The binder covered a patch on the bacterial esterase YdiI formed by a helix near the N-terminus, neighbouring β-strands and nearby loops. This surface mixed exposed hydrophobic side chains with charged ones. The binder was a 119-residue nanobody, and residues are numbered sequentially along each chain, not by an antibody scheme.

Target sequence: MLRSTETLESLFERQRGTLPDTFGARPLTLAEGRMTMELTIEPWMMAPNGFLHAATQVMLADTCAGYATLAHLPEGAKGFTTLELKSNFLGTAKQGVLHVEAVAEHLGRTTQVWSATLFDDKGRKLSLFRCSQIVLW

Starting nanobody: DVQLVESGGGLVQAGGSLRLSCAASGFTESVSFMYWGRQAPGKGREWVSGIYYKKGYTAYASSVKGRFTISRDNAKNTLYLQMNNLKPEDTALYYCARVVNSEKGEEYWGQGTQVTVSS

The two are predicted to dock like this:
């Protein structure tokens, strides 16, 4: 159910002036049931304890899942809102490029469920993310 | 076989300019996005600049904005990076990457070209 009206460029333009744009998040691939994005780690993204702030990982995963939701909305839907999200943190990174892959778990008429995995630039898993989206009619 | 070949690197004094090229060959799928990255010794890979091929939207890392310009020549299947006002911290191996317009969205990288900026 991939919509023809959403592309990497439409999503890139949509984020202009928003939180993902401020962080420098970049749409990379978009396919049926799948989306990827990248983010370059910057020093200001660290938590006070010296590790990458957990919210940076959540922002990238939530953004990727949200864009994937937009690209997979049923015909006639008005939008979506996120009901719930959860992340489990498995590791961290202090530099380099973060990669996220969102995969559709359920694409229903009224709900969608997306999983996302964050990786460092060596392919090591940093977090597992899942969210539930409410489709708006 | 698909190939990305970077060229145009070298040794340059601070304040100087270089133009990098990335020639693509052998690809059957069209391109959706290309970018330049760089890696200095002892550092992680840094994304530098990218261009979305459908409408030509560009983006730049904050460290290079205003100094570097990404561009393309579709007829020559070549991506460029014009680097002006170079600084010693720009010293790195510069590589290009190509994301093809396919369902899998495969990503390909070149071997890179060395840029060394002397103070």
């Amino acid at each position: 159910m991939l919509r023809s009206t959403e592309t990497l460029e439409s999503l890139f333009e949509r984020q202009r002036g928003t939180l993902p744009d401020t962080f420098g998040a970049r749409p990379l691939t978009l396919a049926e049931g799948r989306m990827t994005m990248e983010l370059t780690i910057e020093p200001w993204m660290m938590a006070p304890n010296g590790f990458l702030h957990a919210a940076t990982q959540v922002m990238l995963a939530d953004t990727c899942a949200g864009y994937a939701t937009l690209a997979h909305l049923p015909e006639g839907a008005k939008g979506f809102t996120t009901l719930e999200l959860k992340s489990n943190f498995l590791g961290t990174a202090k530099q380099g490029v973060l990669h996220v892959e969102a995969v559709a778990e359920h694409l229903g008429r009224t709900t969608q469920v997306w999983s996302a995995t964050l990786f460092d630039d060596k392919g090591r898993k940093l977090s597992l993310f899942r969210c539930s989206q409410i489709v708006l009619w | 076989d698909v190939q990305l070949v970077e060229s145009g690197g070298g040794l340059v004094q601070a304040g100087g300019s270089l133009r990098l090229s990335c020639a693509a060959s052998g690809f059957t799928e069209s391109v959706s996005f290309m970018y330049w990255g760089r890696q200095a010794p002892g550092k992680g890979r840094e994304w530098v600049s990218g261009i979305y091929y459908k409408k030509g939207y560009t983006a730049y890392a904050s460290s290079v904005k205003g100094r570097f310009t990404i561009s393309r020549d579709n007829a020559k299947n070549t991506l460029y990076l014009q680097m002006n006002n170079l600084k010693p911290e720009d010293t790195a191996l510069y590589y290009c990457a190509r994301v093809v317009n396919s369902e899998k969205g495969e990503e390909y990288w070149g071997q890179g070209t060395q840029v060394t900026v002397s103070s």

At the start, binder Y52 in CDR2 lay against target L8, E9 and F12, while the backbone of binder residues 54 to 56 hydrogen-bonded to E9. On the strands, binder F33 and V99 met target L28, and binder W47 rested on target R26.

All structures and rankings here reflect a computational prediction of the interface, and none was measured experimentally. Each variant was built from, and compared with, the best design up to that point, called the baseline. Edits always refer to the binder.

## Variant 1: Y57→S

Y57→S in CDR2 ranked about level with the baseline and was not kept. The tyrosine had rested against target E9 and F12. Serine still touched both and added hydrogen bonds to target E9 and E13, while binder K104 lost its backbone bond to target R34. The aromatic ring therefore seemed dispensable here.

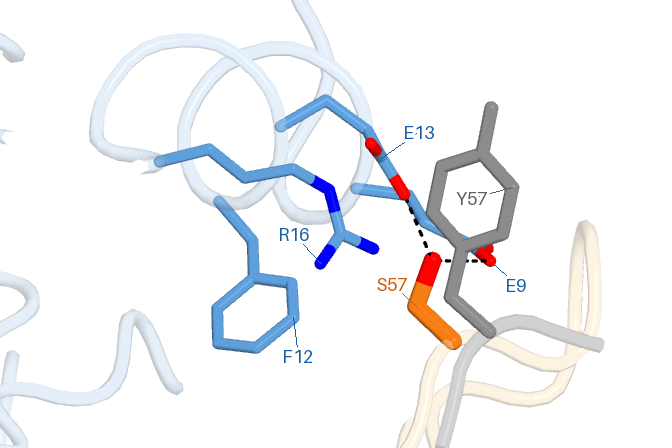
Y57→S beside target E9, F12, E13 and R16, with the old side chain in gray, the new one in orange and target residues in blue. These views use one predicted model apiece and draw its polar contacts as dashes; the text counts only contacts that most of the models share.

## Variant 2: Y52→N/K55→V

The CDR2 pair Y52→N/K55→V ranked far lower. Y52 had combined its helix contacts with a hydrogen bond to the backbone of target P27, and K55 had lain along target E9. The variant could not be placed reliably on the target. Shorter side chains may have undermined this packing, but the pair did not show which edit was responsible.

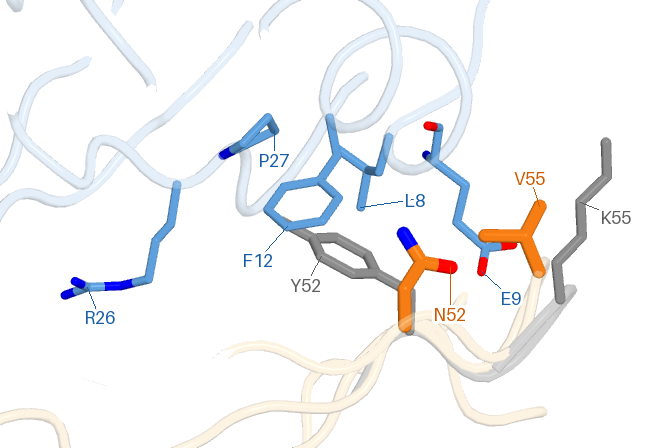
Y52→N/K55→V laid onto the earlier design's pose, with target L8, E9, F12, R26 and P27.

## Variant 3: Y57→L/E107→R

Y57→L/E107→R ranked higher and became the baseline. In CDR3, E107 had sat close to another negative charge, target E38, whereas arginine formed a salt bridge with E38 and a hydrogen bond to target H99. L57 stayed against target E9, gained a backbone bond to it and exchanged contact with F12 for E13. Turning repulsion into attraction was a plausible cause, although neither edit was tested alone.

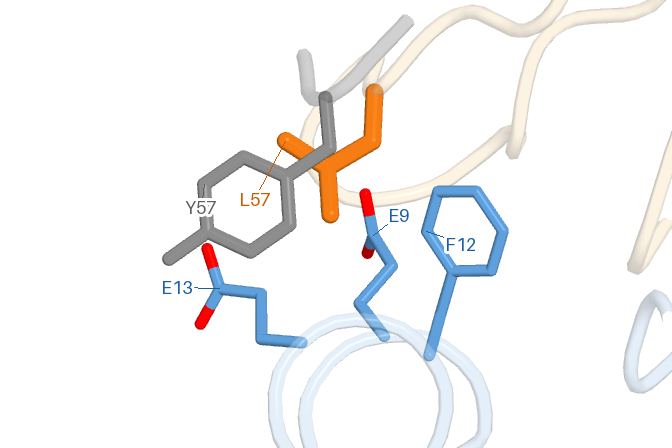
Y57→L with target E9, F12 and E13.

## Variant 4: Y52→K

With Y52→K, the design ranked far lower. Tyrosine had nestled among target L8, E9, F12 and P27, and no dependable binding arrangement was predicted with lysine. A flexible, charged chain was probably a poor substitute for a broad ring in this largely nonpolar site.

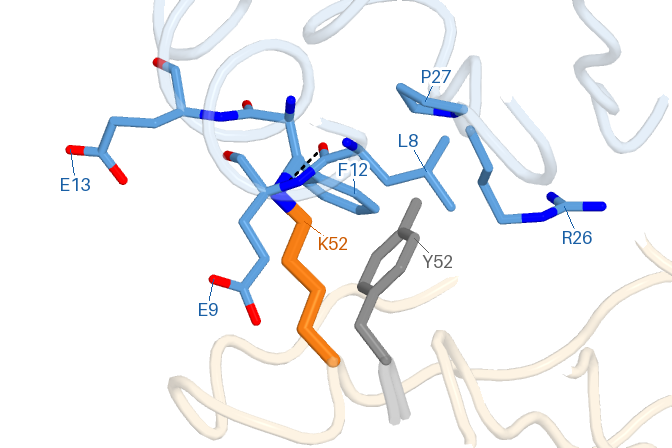
Y52→K among target L8, E9, F12, E13, R26 and P27.

## Variant 5: K55→V

K55→V alone ranked far lower than the baseline. Lysine had both leaned on target E9 and hydrogen-bonded to it through the backbone, while valine left the binder's placement uncertain. A short, β-branched residue may have strained the loop, or the loss of positive charge may have mattered beside the acidic helix.

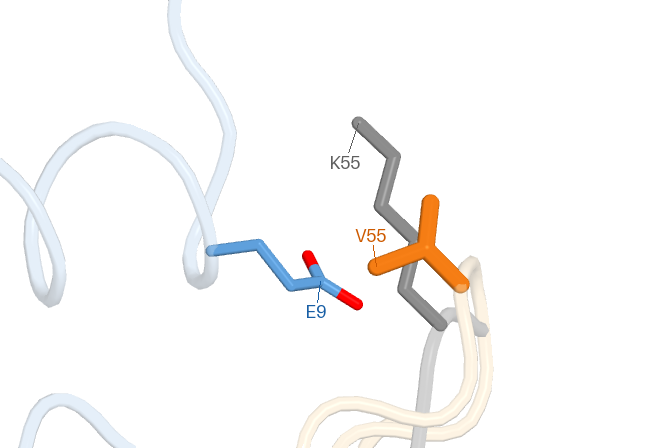
K55→V next to target E9.

## Variant 6: N101→M/K104→E

N101→M/K104→E in CDR3 left the ranking essentially unchanged, and the baseline stood. N101 had hydrogen-bonded to the backbone of target L30, but methionine found no lasting contact. E104 preserved the bond to target R34, which used the binder's backbone and so could survive a charge reversal. Gains elsewhere may have compensated: binder G44 and W47 made backbone bonds to target Q95 and T40, respectively, and binder V99 met target L28.

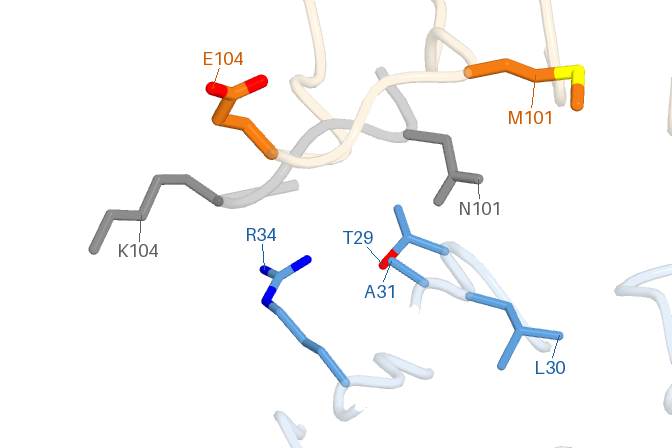
N101→M/K104→E with target T29, L30, A31 and R34.

## Variant 7: Y52→R

Y52→R ranked far lower. The tyrosine's helix packing and its bond to target P27 gave way to a complex with no well-defined geometry. Arginine has a flat end group and donates hydrogen bonds, but apparently could not stand in for an uncharged aromatic ring.

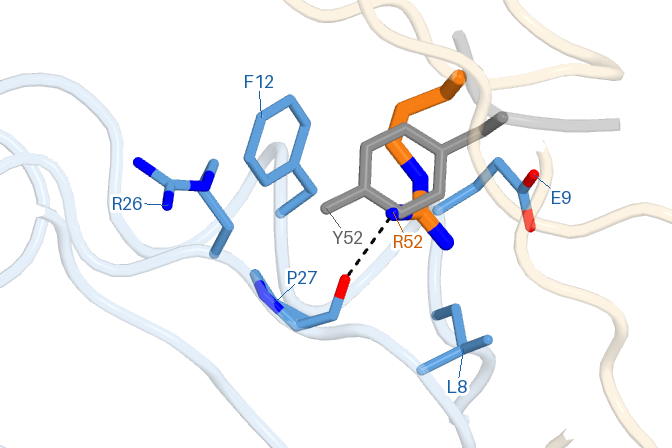
Y52→R among target L8, E9, F12, R26 and P27.

## Variant 8: L57→Y/R107→K

L57→Y/R107→K ranked on a par with the baseline and was not adopted. Tyrosine added target F12 to leucine's contacts with E9 and E13, but lacked the backbone bond to E9. K107 retained the salt bridge to target E38 without the bond to H99, and binder K104 lost its bond to target R34. Either basic residue appeared able to partner E38.

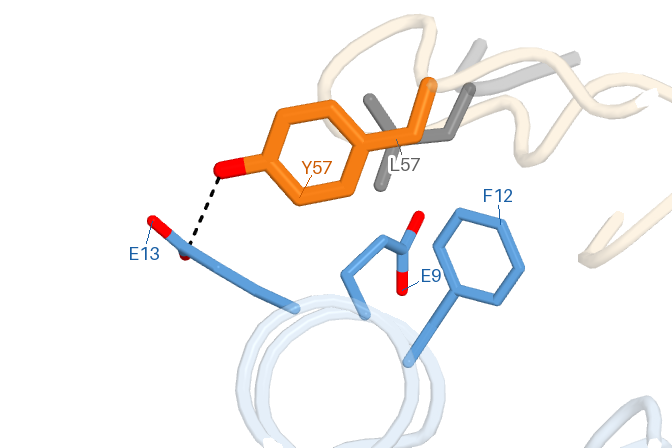
L57→Y against target E9, F12 and E13.

## Variant 9: Y52→H

The design carrying Y52→H ranked far lower. No trustworthy placement emerged, even though histidine is aromatic. Its smaller, more polar ring probably could not cover target L8 and F12 while also reaching the backbone of P27, as tyrosine had.

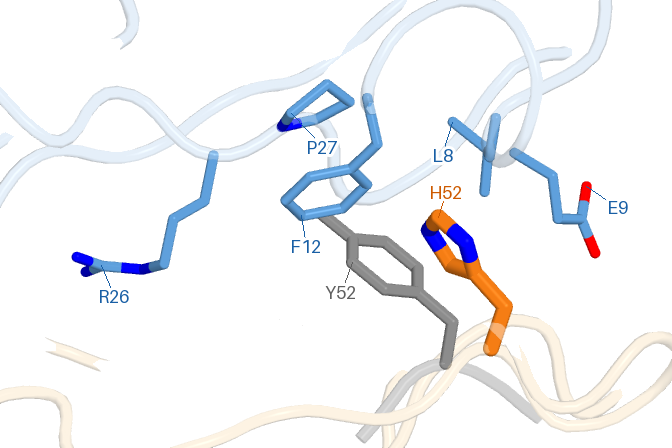
Y52→H with target L8, E9, F12, R26 and P27.

## Variant 10: F33→W/K104→Q

F33→W/K104→Q made no appreciable difference to the ranking and was set aside. In CDR1, tryptophan kept phenylalanine's contact with target L28 and extended to R26. Q104 only grazed target R34, where lysine had made a backbone bond. Binder K55 gained a salt bridge to target E13, but binder G56 and L57 lost their backbone bonds to target E9, so gains and losses may have cancelled.

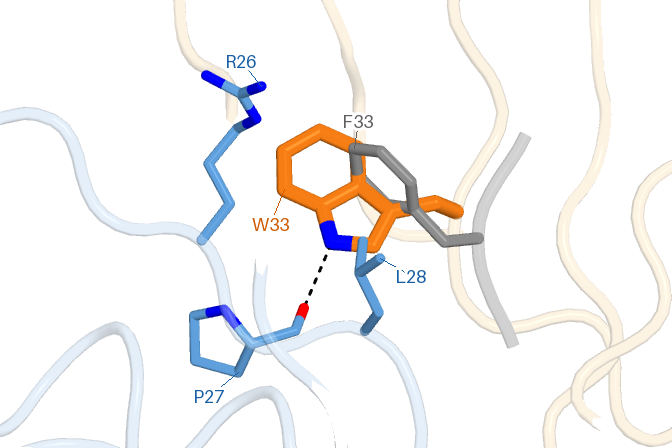
F33→W beside target R26, P27 and L28.

## Variant 11: F33→Y/R107→K

F33→Y/R107→K ranked higher, and both edits were carried forward. Y33 lay on target L28 as phenylalanine had, and K107 reproduced arginine's salt bridge to target E38 and hydrogen bond to H99. Hydrogen bonds from binder R45 to target D121 and from binder K104 to target R34 disappeared. These contacts did not explain the improvement, and neither edit could be credited separately.

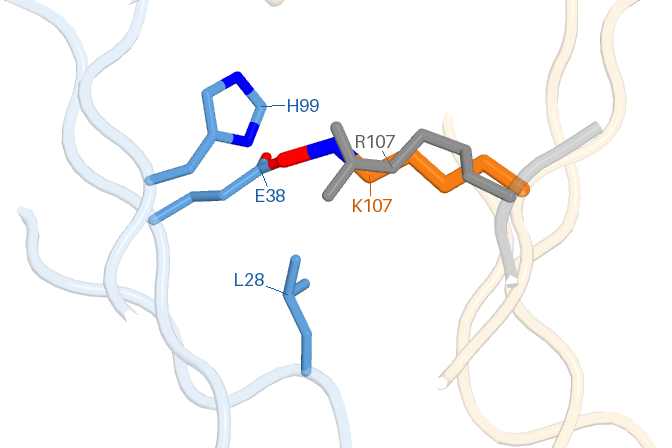
R107→K with target L28, E38 and H99.

## Variant 12: S32→V/Y52→P

S32→V/Y52→P ranked far lower than the new baseline. S32 in CDR1 and Y52 had hydrogen-bonded to the target backbone at L28 and P27, respectively, and the variant's position on the target was unresolved. Neither new side chain can make such a bond, and proline may also have distorted CDR2. The individual effects were not separated.

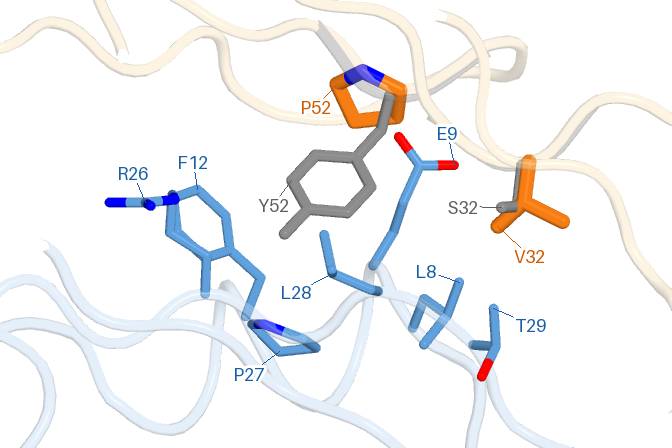
S32→V/Y52→P laid onto the earlier design's pose, with target L8, E9, F12, R26, P27, L28 and T29.

## Variant 13: E29→F/K55→G

Combined, E29→F/K55→G ranked far lower. E29 in CDR1 had made no persistent target contact, whereas K55 had engaged target E9, and the variant gave no reliable complex. Glycine removes the side chain and loosens the backbone. A cost at position 55 would agree with K55→V, although a contribution from E29→F could not be excluded.

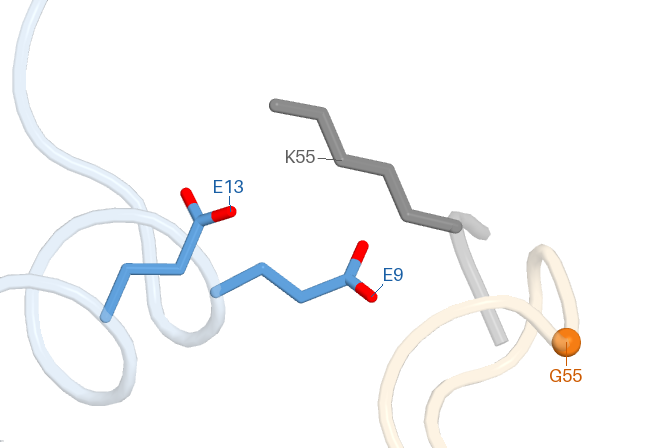
K55→G laid onto the earlier design's pose, with target E9 and E13.

## Variant 14: K104→P/K107→R

The ranking held steady with K104→P/K107→R, so the baseline was retained. K104 had been near the similarly charged target R34, while proline had no stable contact. R107 matched lysine's interactions with target E38 and H99. Removing a possible repulsion thus brought no evident benefit in this pairing.

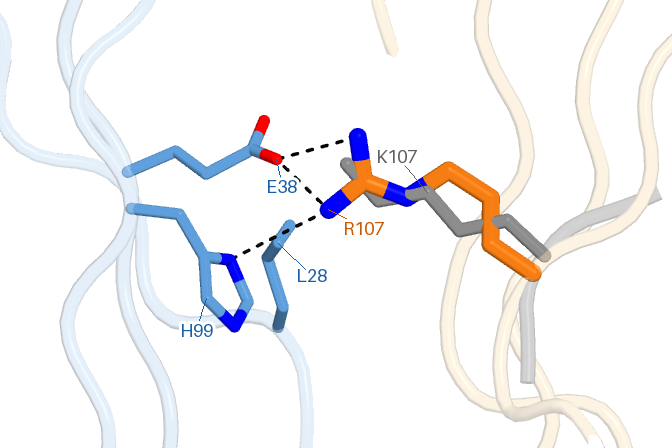
K107→R beside target L28, E38 and H99.

## Variant 15: L57→Y/E103→T

L57→Y/E103→T ranked about the same and was not carried forward. Tyrosine covered target E9, F12 and E13 as leucine had, adding a hydrogen bond to E13. In CDR3, T103 formed a backbone bond to target R34, which glutamate had only brushed, and binder K54 gained one to target E9. The added bonds may have done little more than replace bonds to water.

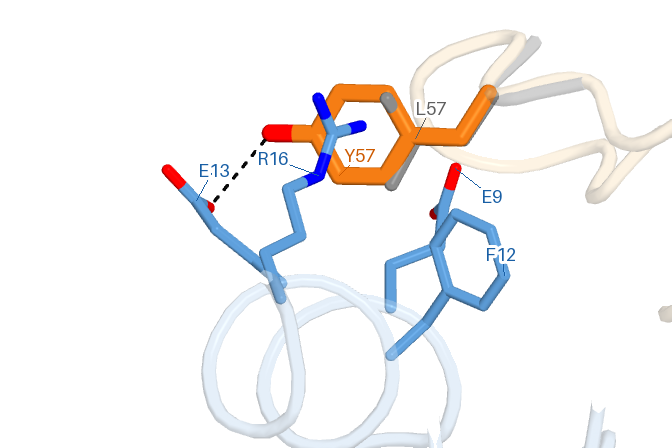
L57→Y with target E9, F12, E13 and R16.

## Variant 16: Y52→V

Y52→V placed the design far lower in the ranking, with no credible binding geometry. Valine is hydrophobic but lacks both the ring that had spanned target L8, E9, F12 and P27 and a hydroxyl for the P27 backbone. Nonpolar character alone appeared insufficient.

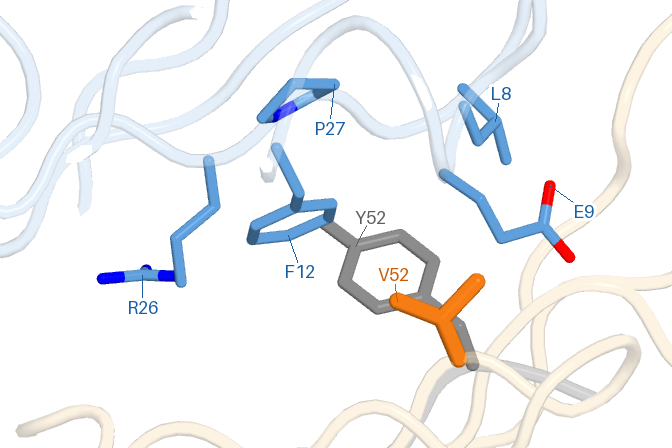
Y52→V among target L8, E9, F12, R26 and P27.

## Variant 17: K55→R

K55→R ranked far higher and became the baseline. Arginine preserved lysine's packing and backbone bond with target E9 and added a salt bridge to target E13. Its longer reach and broad charged group probably helped it engage both glutamates, one helical turn apart. Elsewhere, binder G44 and W47 gained backbone bonds to target Q95 and T40, binder K54 met target T7, and binder S32 lost its bond to target L28.

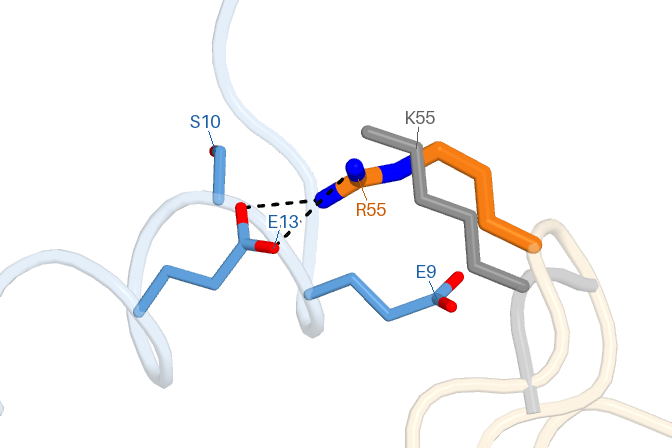
K55→R with target E9, S10 and E13.

## The final design

Variant 17 was the best design overall. It carried F33→Y/K55→R/Y57→L/E107→K relative to the start, ranked far higher than that design and had a confidently predicted interface.

Final nanobody: DVQLVESGGGLVQAGGSLRLSCAASGFTESVSYMYWGRQAPGKGREWVSGIYYKRGLTAYASSVKGRFTISRDNAKNTLYLQMNNLKPEDTALYYCARVVNSEKGEKYWGQGTQVTVSS

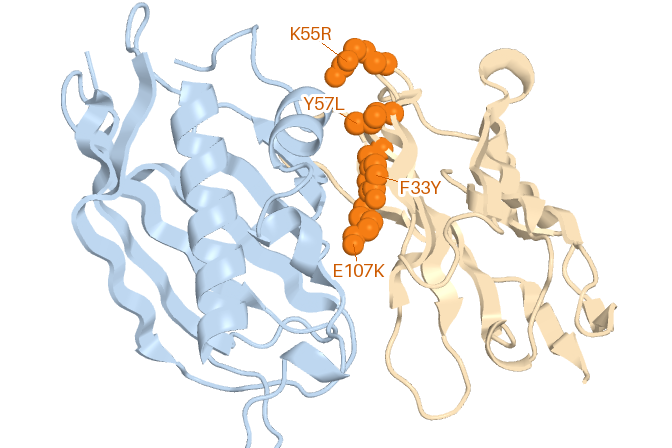
The whole final complex, with the target in pale blue, the binder in pale orange and side chains that differ from the start as orange spheres.

## What the predictions favored

The predictions favored a binder anchored by CDR2 on the target helix. Binder position 52 called for tyrosine, with its ring against target L8, E9, F12 and P27 and a hydrogen bond to the P27 backbone. Position 55 favored a long, positive side chain beside target E9 and E13, with arginine well ahead of lysine. Position 57 was more permissive, accommodating leucine, tyrosine or serine.

On the strands, the higher-ranked designs placed lysine or arginine at binder 107 opposite target E38, and an aromatic residue at binder 33 on target L28, although neither position was edited alone. Binder V99 also covered L28, and framework residues G44, E46 and W47 extended the final interface over target Q95, T40 and R26. Variants with edits at binder 101, 103 and 104 ranked much as their baselines did.

The predictions argued against replacing binder Y52, even with histidine, and against a short, uncharged residue at 55. More tentatively, they disfavored an acidic residue at 107 facing target E38.